The target, an acyl-ACP desaturase from Actinomycetes (possibly a single domain of it), has the sequence: MDLLPEETLYRQYMEFFELAERRRRWSVFDDIPWDKWQEQSRDESLAQCAETFLGVEMYLPDYVAEGLNVVRESFGQAWFQVNWGYEESKHALALKEFLLRTGQRTDEQVREFEKRVLSRRWTMPFSTPRRMFVYGAIQEKTTWMSYRQQLNRARDLGDPVMAEICRYIARDEAAHADFYRRTLQACLQEDYEGTLKDIAYVVKEFKMPAYDLLPDYDKRLAVMQVIGIDREVFFRDVLMPTLKKVGVSRRDLVRARGQLRRDGQDQGEDA

The starting binder, a 113-residue nanobody, has the sequence: DVQLVESGGGLVQPGGSLRLSCAASESDIDEYLLAWYRQGPGEQRELVAVIYAAGRTDYADSVKGRFTISRDNAKNMVYLLMSNLRPEDTAVYYCNRINDTPWGQGTQVTVSS

This is the structural model for those sequences.
């Protein structure tokens, strides 16, 4: 049982709600310059990224259902999950509209993709609230960086449509990352050593949501050319900055990994 | 990152009053939940007062009726009016968002006869 102070999390949610309502709302149809897309912007690697991230986003029903079950006993956490789910649904809609409106995918291609998604089910890999929030802090930062790289590519191509989509999505991801980071801070304040163990465990087992659904090698290569987040970049630019911001050093992480092994956690120990 | 700077501390006699200020270095803080915390010698940092975006306030039991948190959104300021001060209120006072880091330098309040 991973206890989180409900009053603190509810206060965090109240702030997240107000900022979202007053500063970050955006309309997929009104705030994206759809009419300004031009054929010379066409780029298959960027389209592959959009399609891949659409596929990840389409598992949203599983993410929300599984996440709500994990945090059911906290209104601050559960209501954040509902609001998070709404915001993520706009990400999927925007990417789908991009692929269809630009003609880079046909209705039939998207329909076939949706059938593959619906034939599979994502399951939550971390079943405690604290591990889920550790995962969220890292995953949202990773996703934020991924959309920033797609934004950079779109700007280089002169694609104002994909650039604006990625700008809005990255802004949402930054807000999600901020919420999870501050939730992780609360966990560290309540139980530093237990939370540090959960950080070590989640880091060891870390994979992006729906990782096993990534496209084949050729598609993964195209995505990597755009987002460029290999193992070294992930560690240097996502993981360690996230941990540093919550006051967890590399030394702390190494210690917690050693403790996890010594306590006989049977998770197939490998550094 | 929004930087928050505390000021207004000082030496005051028991029963006296002080007003602490928290200035944001950047624009509009209307939607933020802001809080005052304090840390006495050898003690853990504790939440003292919270002000919500819509103006609702909450207080620690130890300061209810004596302290008032307020905000001036036009000036990007949050205040803590401390009245009827006691020696137990001696601490460094900090302003921050809920569960956020880093902490500012704080402002020292010393209540002594």
């Amino acid at each position: 049982m991973d206890l989180l102070p409900e009053e603190t999390l509810y206060r965090q949610y109240m702030e997240f709600f107000e900022l979202a309502e007053r500063r970050r709302r955006w309309s997929v149809f009104d705030d994206i310059p759809w009419d300004k897309w031009q054929e010379q912007s066409r780029d298959e690697s960027l389209a592959q990224c959009a399609e891949t991230f659409l596929g990840v986003e389409m598992y949203l029903p599983d993410y929300v259902a599984e996440g709500l079950n994990v945090v059911r006993e906290s209104f601050g956490q559960a209501w954040f999950q509902v609001n998070w789910g709404y915001e993520e649904s706009k990400h999927a809609l925007a990417l789908k509209e991009f692929l269809l409106r630009t003609g880079q995918r046909t209705d039939e291609q998207v329909r076939e993709f949706e059938k593959r998604v619906l034939s599979r089910r994502w399951t939550m890999p971390f079943s405690t609230p604290r591990r889920m929030f550790v995962y969220g802090a890292i995953q949202e930062k990773t996703t934020w960086m991924s959309y920033r790289q797609q934004l950079n590519r779109a700007r280089d191509l002169g694609d104002p449509v994909m650039a604006e989509i990625c700008r809005y999505i990255a802004r949402d991801e930054a807000a999600h990352a901020d919420f999870y980071r501050r939730t992780l801070q609360a966990c560290l304040q309540e139980d530093y050593e237990g939370t540090l163990k959960d950080i070590a465990y989640v880091v060891k087992e870390f994979k992006m949501p729906a990782y096993d659904l990534l496209p084949d090698y050729d598609k993964r290569l195209a995505v990597m050319q755009v987002i460029g987040i290999d193992r070294e970049v992930f560690f240097r630019d996502v993981l360690m900055p996230t941990l540093k911001k919550v006051g967890v050093s590399r030394r702390d992480l190494v210690r917690a990994r050693g403790q996890l092994r010594r306590d006989g956690q049977d998770q197939g120990e490998d550094a | 990152d929004v930087q928050l700077v505390e000021s207004g501390g000082g030496l005051v006699q028991p029963g006296g009053s002080l007003r602490l200020s928290c200035a944001a270095s950047e624009s509009d803080i209307d939607e933020y939940l802001l809080a005052w915390y304090r840390q006495g010698p050898g003690e853990q940092r504790e939440l003292v007062a919270v002000i919500y975006a819509a103006g609702r306030t909450d207080y620690a039991d130890s300061v209810k009726g004596r302290f008032t948190i307020s905000r001036d959104n036009a000036k990007n300021m949050v205040y803590l009016l401390m009245s009827n001060l006691r020696p137990e209120d001696t601490a460094v006072y900090y302003c921050n968002r809920i569960n956020d880091t880093p902490w500012g330098q704080g402002t020292q309040v010393t209540v002594s006869s």

The site is a highly charged helical surface. The binder's CDR1 and CDR2 loops face the target stretch from Arg11 to Arg23, while CDR3 spans Thr8 to Glu15 and a second stretch from Asp178 to Ala186. Residues are numbered sequentially along each chain, not by an antibody scheme. All structures and outcomes here are model predictions, not experimental results. Each mutant is built on and compared with the incumbent, the best design so far.

## Mutant 1: L33V

Binder Leu33, in CDR1, lies against target Arg11 and Glu15 and makes a backbone hydrogen bond to Glu15. The predicted verdict on L33V is an improved binder, which becomes the incumbent.

Val33 keeps both interactions with Glu15 and touches Met14 instead of Arg11. Binder Tyr32 gains contact with target Glu15, and binder Ile98 with Gln12, suggesting that the shorter branched side chain lets the loops settle closer.

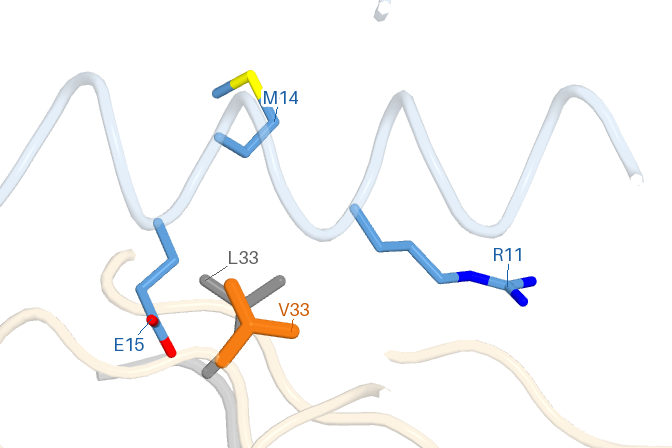
L33V beside target Arg11, Met14 and Glu15, with the old side chain gray, the new one orange and target residues blue. Dashes in these pictures mark polar contacts in a single prediction; the text counts only contacts that most of the models share.

## Mutant 2: V33A

V33A shortens the same side chain, which now rests on target Met14 and Glu15. The model reports impaired binding, so Val33 stays.

Ala33 still holds Glu15 but loses Met14, and other CDR1 contacts shift. Valine seems to offer enough reach without the bulk of leucine.

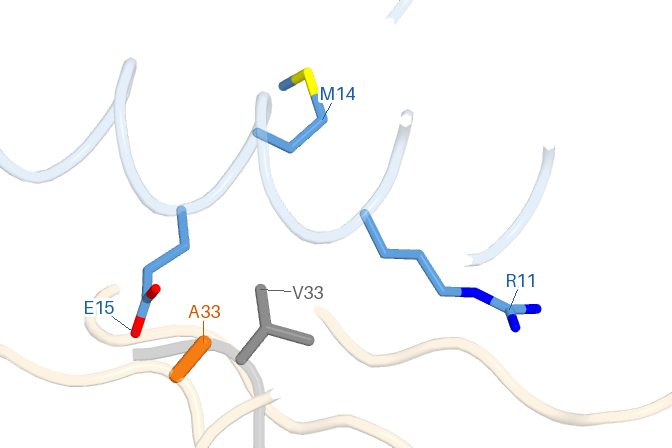
V33A with target Arg11, Met14 and Glu15.

## Mutant 3: Y32L+Y52H

Binder Tyr32 touches target Glu15 and Leu19, while Tyr52, in CDR2, contacts Met14 and hydrogen-bonds to Arg11. Under Y32L+Y52H, the interaction is predicted to be strongly disfavored, and neither change is kept.

Both replacements touch the same target residues as before, but the hydrogen bond to Arg11 disappears. The smaller side chains may also fill the interface less well, though their effects cannot be separated here.

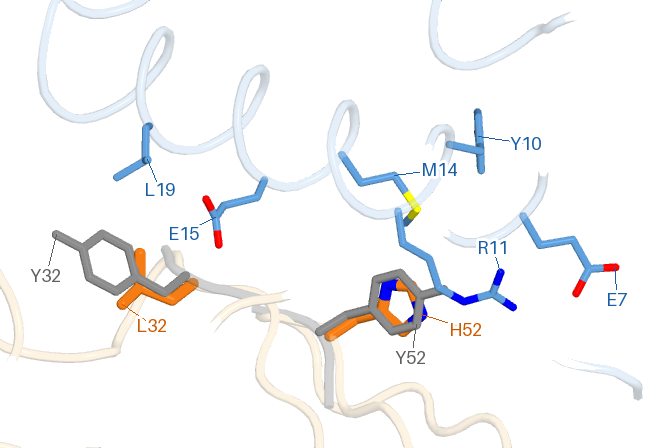
Y32L+Y52H with target Arg11, Met14, Glu15 and Leu19.

## Mutant 4: D58Q

D58Q replaces a CDR2 aspartate that forms a salt bridge with target Arg11. The computed consequence is that binding worsens sharply, and the incumbent stands.

The model cannot place this mutant reliably, so its contacts are unknown. Glutamine plausibly gives up the charge pairing without supplying a broad packing surface in return.

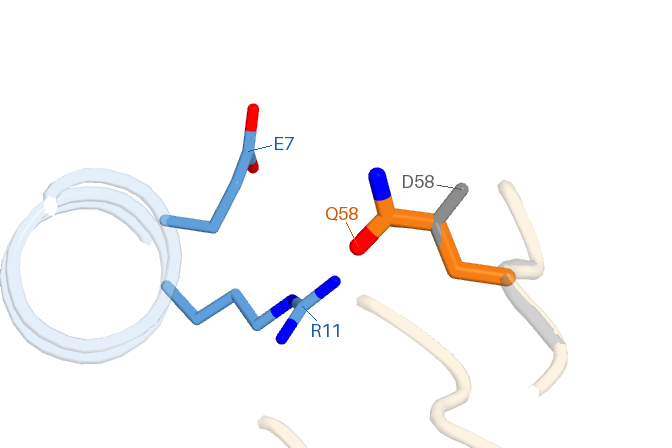
D58Q laid onto the earlier design's pose, with target Glu7 and Arg11.

## Mutant 5: E31M+R56W

Binder Glu31 lies against target Glu18, Leu19 and Arg22 and forms a salt bridge with Arg23, whereas binder Arg56 only grazes Tyr10. E31M+R56W is expected to weaken binding greatly and is discarded.

No dependable arrangement of the complex emerges. The lost negative charge, the bulky tryptophan or both could be responsible.

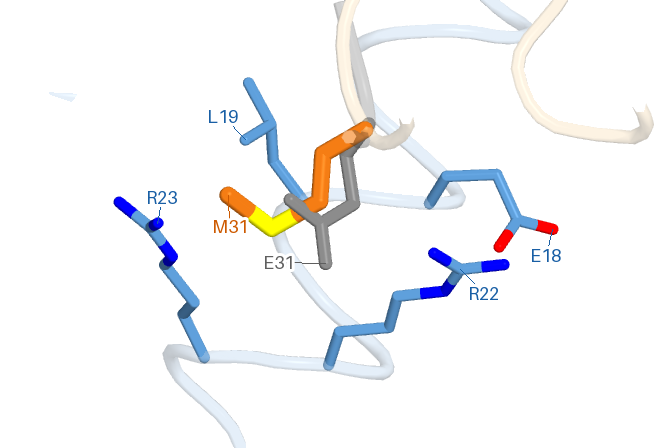
E31M with target Glu18, Leu19, Arg22 and Arg23.

## Mutant 6: N99A+T101W

In CDR3, Asn99 hydrogen-bonds to target Thr8 and Gln12 and touches Arg182. Binder Thr101 meets Gln185 and hydrogen-bonds to the backbone of Lys245. Relative to the incumbent, predicted binding of N99A+T101W deteriorates severely, and the pair is dropped.

The binder's position becomes uncertain. Alanine cannot make the amide's hydrogen bonds and tryptophan may crowd the site, but the pair does not reveal either one's share.

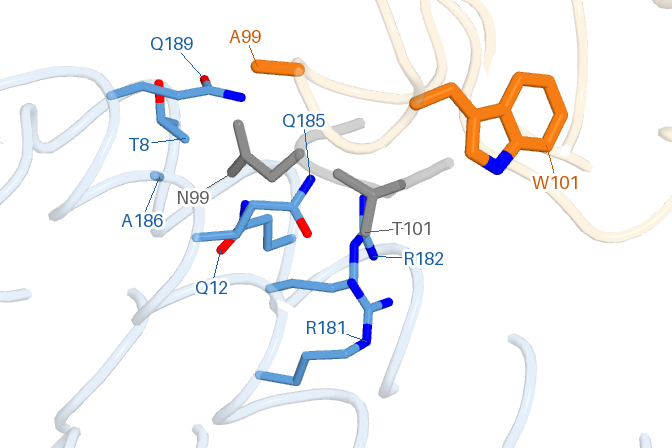
N99A+T101W with target Thr8, Gln12, Arg182 and Gln185.

## Mutant 7: Y32S

Y32S removes the CDR1 ring that covers target Glu15 and Leu19. The modelled verdict is a greatly impaired binder, so Tyr32 remains.

Ser32 merely brushes Glu15, while binder Val33 loses target Met14 and binder Ala53 loses Glu18. The ring probably supports the surrounding loops as well as making its own contacts.

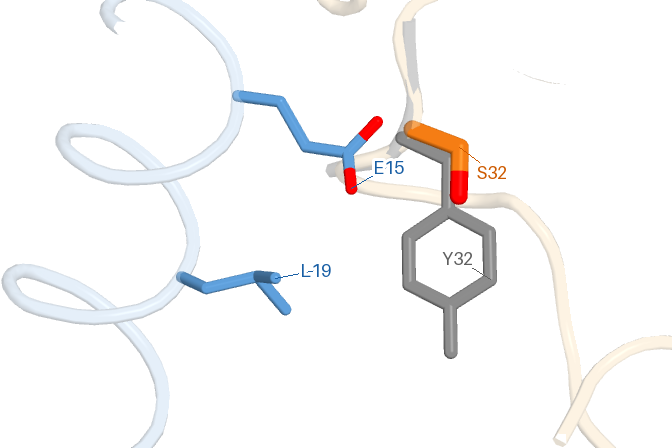
Y32S with target Glu15 and Leu19.

## Mutant 8: D28W

Binder Asp28, in CDR1, hydrogen-bonds through its backbone to target Arg23. For D28W, the model returns impaired binding, and the change is not kept.

Trp28 leans on Arg23 without that bond. Salt bridges appear from binder Asp1 to target Lys245 and from binder Asp30 to Arg22, so the contacts do not fully explain the result. A small acidic residue may better suit this arginine-rich edge.

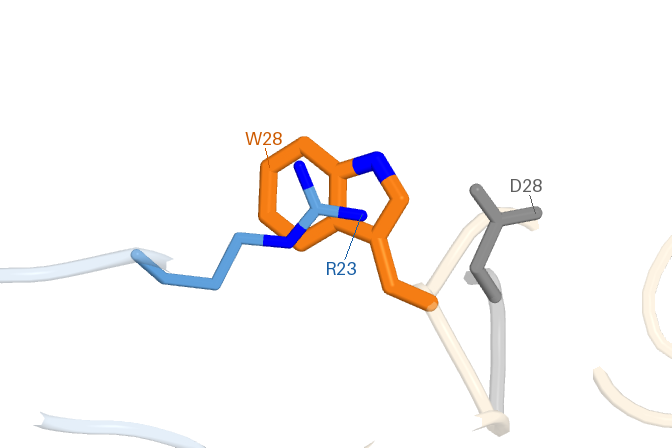
D28W with target Arg23.

## Mutant 9: N99G

N99G removes the CDR3 side chain that sits among target Thr8, Gln12 and Arg182. With this change, the interaction is predicted to be heavily disfavored, and Asn99 is retained.

As with the mutant carrying Ala99, the model finds no trustworthy placement. Replacing Asn99 is here sufficient alone, probably because its hydrogen bonds anchor CDR3. Glycine may also loosen the loop.

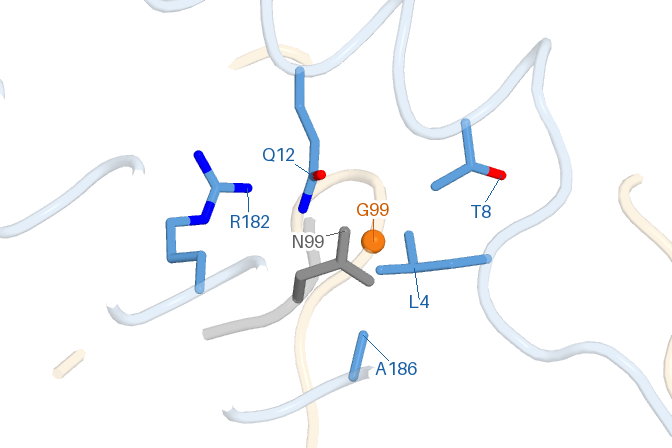
N99G with target Thr8, Gln12, Arg182 and Ala186.

## Mutant 10: R56S+I98V

Binder Arg56 has marginal contact with target Tyr10. Ile98, in CDR3, rests against Arg11 and Gln12 and makes a backbone hydrogen bond to Arg182. As a consequence of R56S+I98V, computed binding worsens, and the incumbent is unchanged.

Ser56 has no persistent partner, and Val98 keeps Arg11 and Arg182 but loses Gln12. Reduced packing is a plausible cause, although neither change is tested alone.

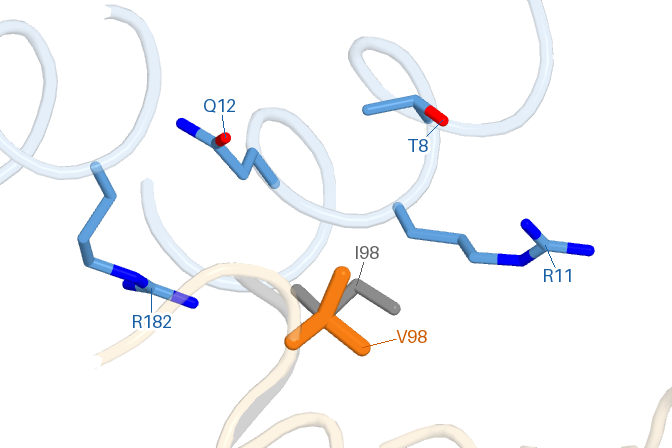
I98V with target Thr8, Arg11, Gln12 and Arg182.

## Mutant 11: A54S+D58Y

In CDR2, Ala54 makes no stable target contact, and Asp58 pairs with target Arg11. A54S+D58Y is expected to improve binding, and both changes enter the incumbent.

Ser54 hydrogen-bonds to target Glu18 through both backbone and side chain, while Tyr58 lies against Glu7 and Arg11. Binder Tyr52 gains a bond to the Arg11 backbone, and binder Asp28 and Glu31 give up some contacts. Unlike glutamine, tyrosine may repay the lost salt bridge with a flat packing surface, but this mutant alone cannot divide the credit.

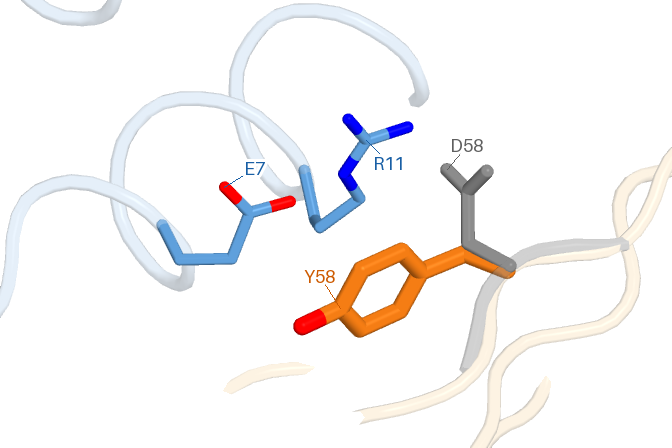
D58Y with target Glu7 and Arg11, the old binder laid onto the new pose.

## Mutant 12: A53I

Binder Ala53, in CDR2, now touches target Arg22 and makes a backbone hydrogen bond to Glu18. Against the incumbent, predicted binding improves with A53I, and the change is carried forward.

Ile53 keeps the bond and spreads across Glu18, Leu19, Arg22 and Arg23. It likely fills a patch formed by the leucine and the aliphatic stems of the charged residues.

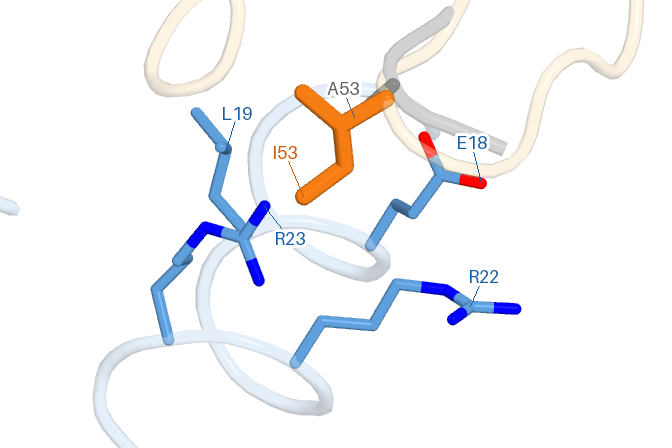
A53I with target Glu18, Leu19, Arg22 and Arg23.

## Mutant 13: Y58D

Y58D restores the original aspartate where binder Tyr58 contacts target Glu7 and Arg11. The computed verdict is a severely impaired binder, so Tyr58 stays.

Asp58 regains the Arg11 salt bridge but loses Glu7, and binder Asp61 comes close to that like-charged residue. This isolates position 58: with Ile53 and Ser54 present, aromatic packing appears to be worth more than the charge pair.

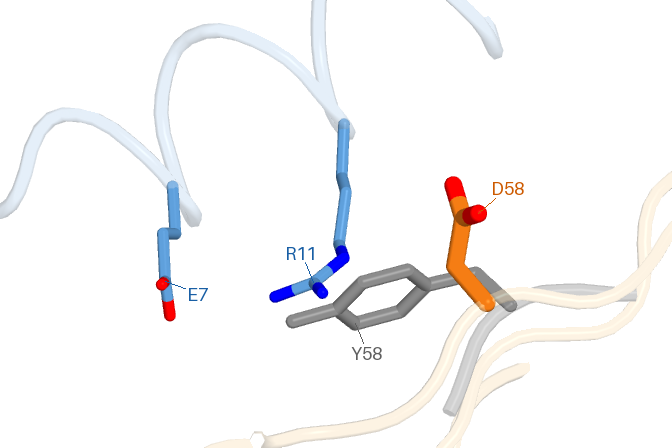
Y58D with target Glu7 and Arg11.

## Mutant 14: R56Y

In the incumbent, binder Arg56 forms a salt bridge with target Glu18. The model gives essentially unaltered binding for R56Y, and Arg56 is kept.

Tyr56 rests on target Met14 instead, while binder Ile53 loses contact with Arg23. The gain and losses seem roughly to cancel.

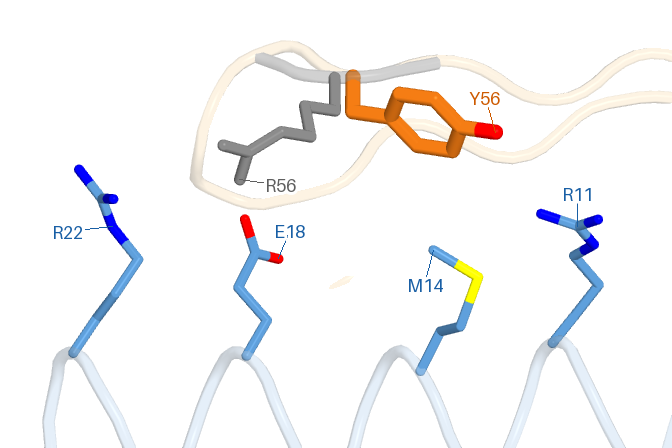
R56Y with target Arg11, Met14, Glu18 and Arg22.

## The resulting design

The best design carries L33V+A53I+A54S+D58Y. It is predicted to bind far better than the start, with a confidently modelled interface, and its sequence is: DVQLVESGGGLVQPGGSLRLSCAASESDIDEYVLAWYRQGPGEQRELVAVIYISGRTYYADSVKGRFTISRDNAKNMVYLLMSNLRPEDTAVYYCNRINDTPWGQGTQVTVSS

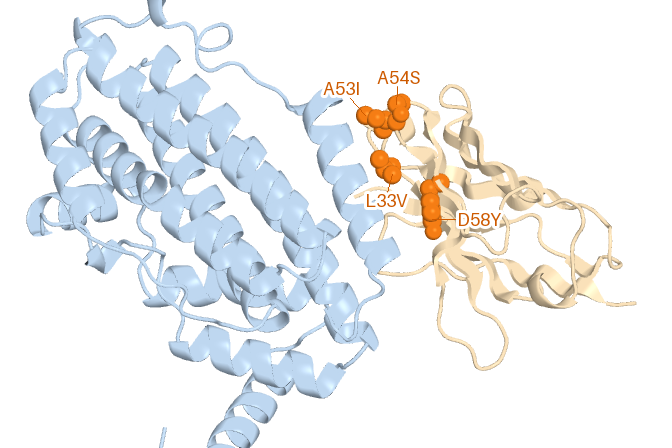
The whole final complex, with the target pale blue, the binder pale orange and the side chains that differ from the start as orange spheres.

## What the target wants

Along the target stretch from Glu7 to Arg23, the predictions favor well-fitted packing despite the many charges. That means an aromatic ring at binder position 58 against Glu7 and Arg11, a branched hydrophobic residue at 53 against Leu19 and its neighbors, and valine rather than leucine or alanine at 33. Binder Tyr52 and Ser54 add hydrogen bonds to Arg11 and Glu18, respectively, although neither is tested alone.

In CDR3, the predictions favor keeping the amide of Asn99, which bonds to target Gln12. Binder Ile98 lies against Arg11 and Gln12, and Thr101 against Gln185. Binder Arg97 pairs with target Glu15 and Asp178, and binder Asp100 with Arg181, but these two positions are never varied.

The predictions argue against glycine at binder position 99, tryptophan at 28, and aspartate or glutamine at 58. They also favor keeping Tyr32 over a small residue, even though it is not among the final design's direct contacts. Position 56 has some latitude, with arginine and tyrosine giving similar predicted binding.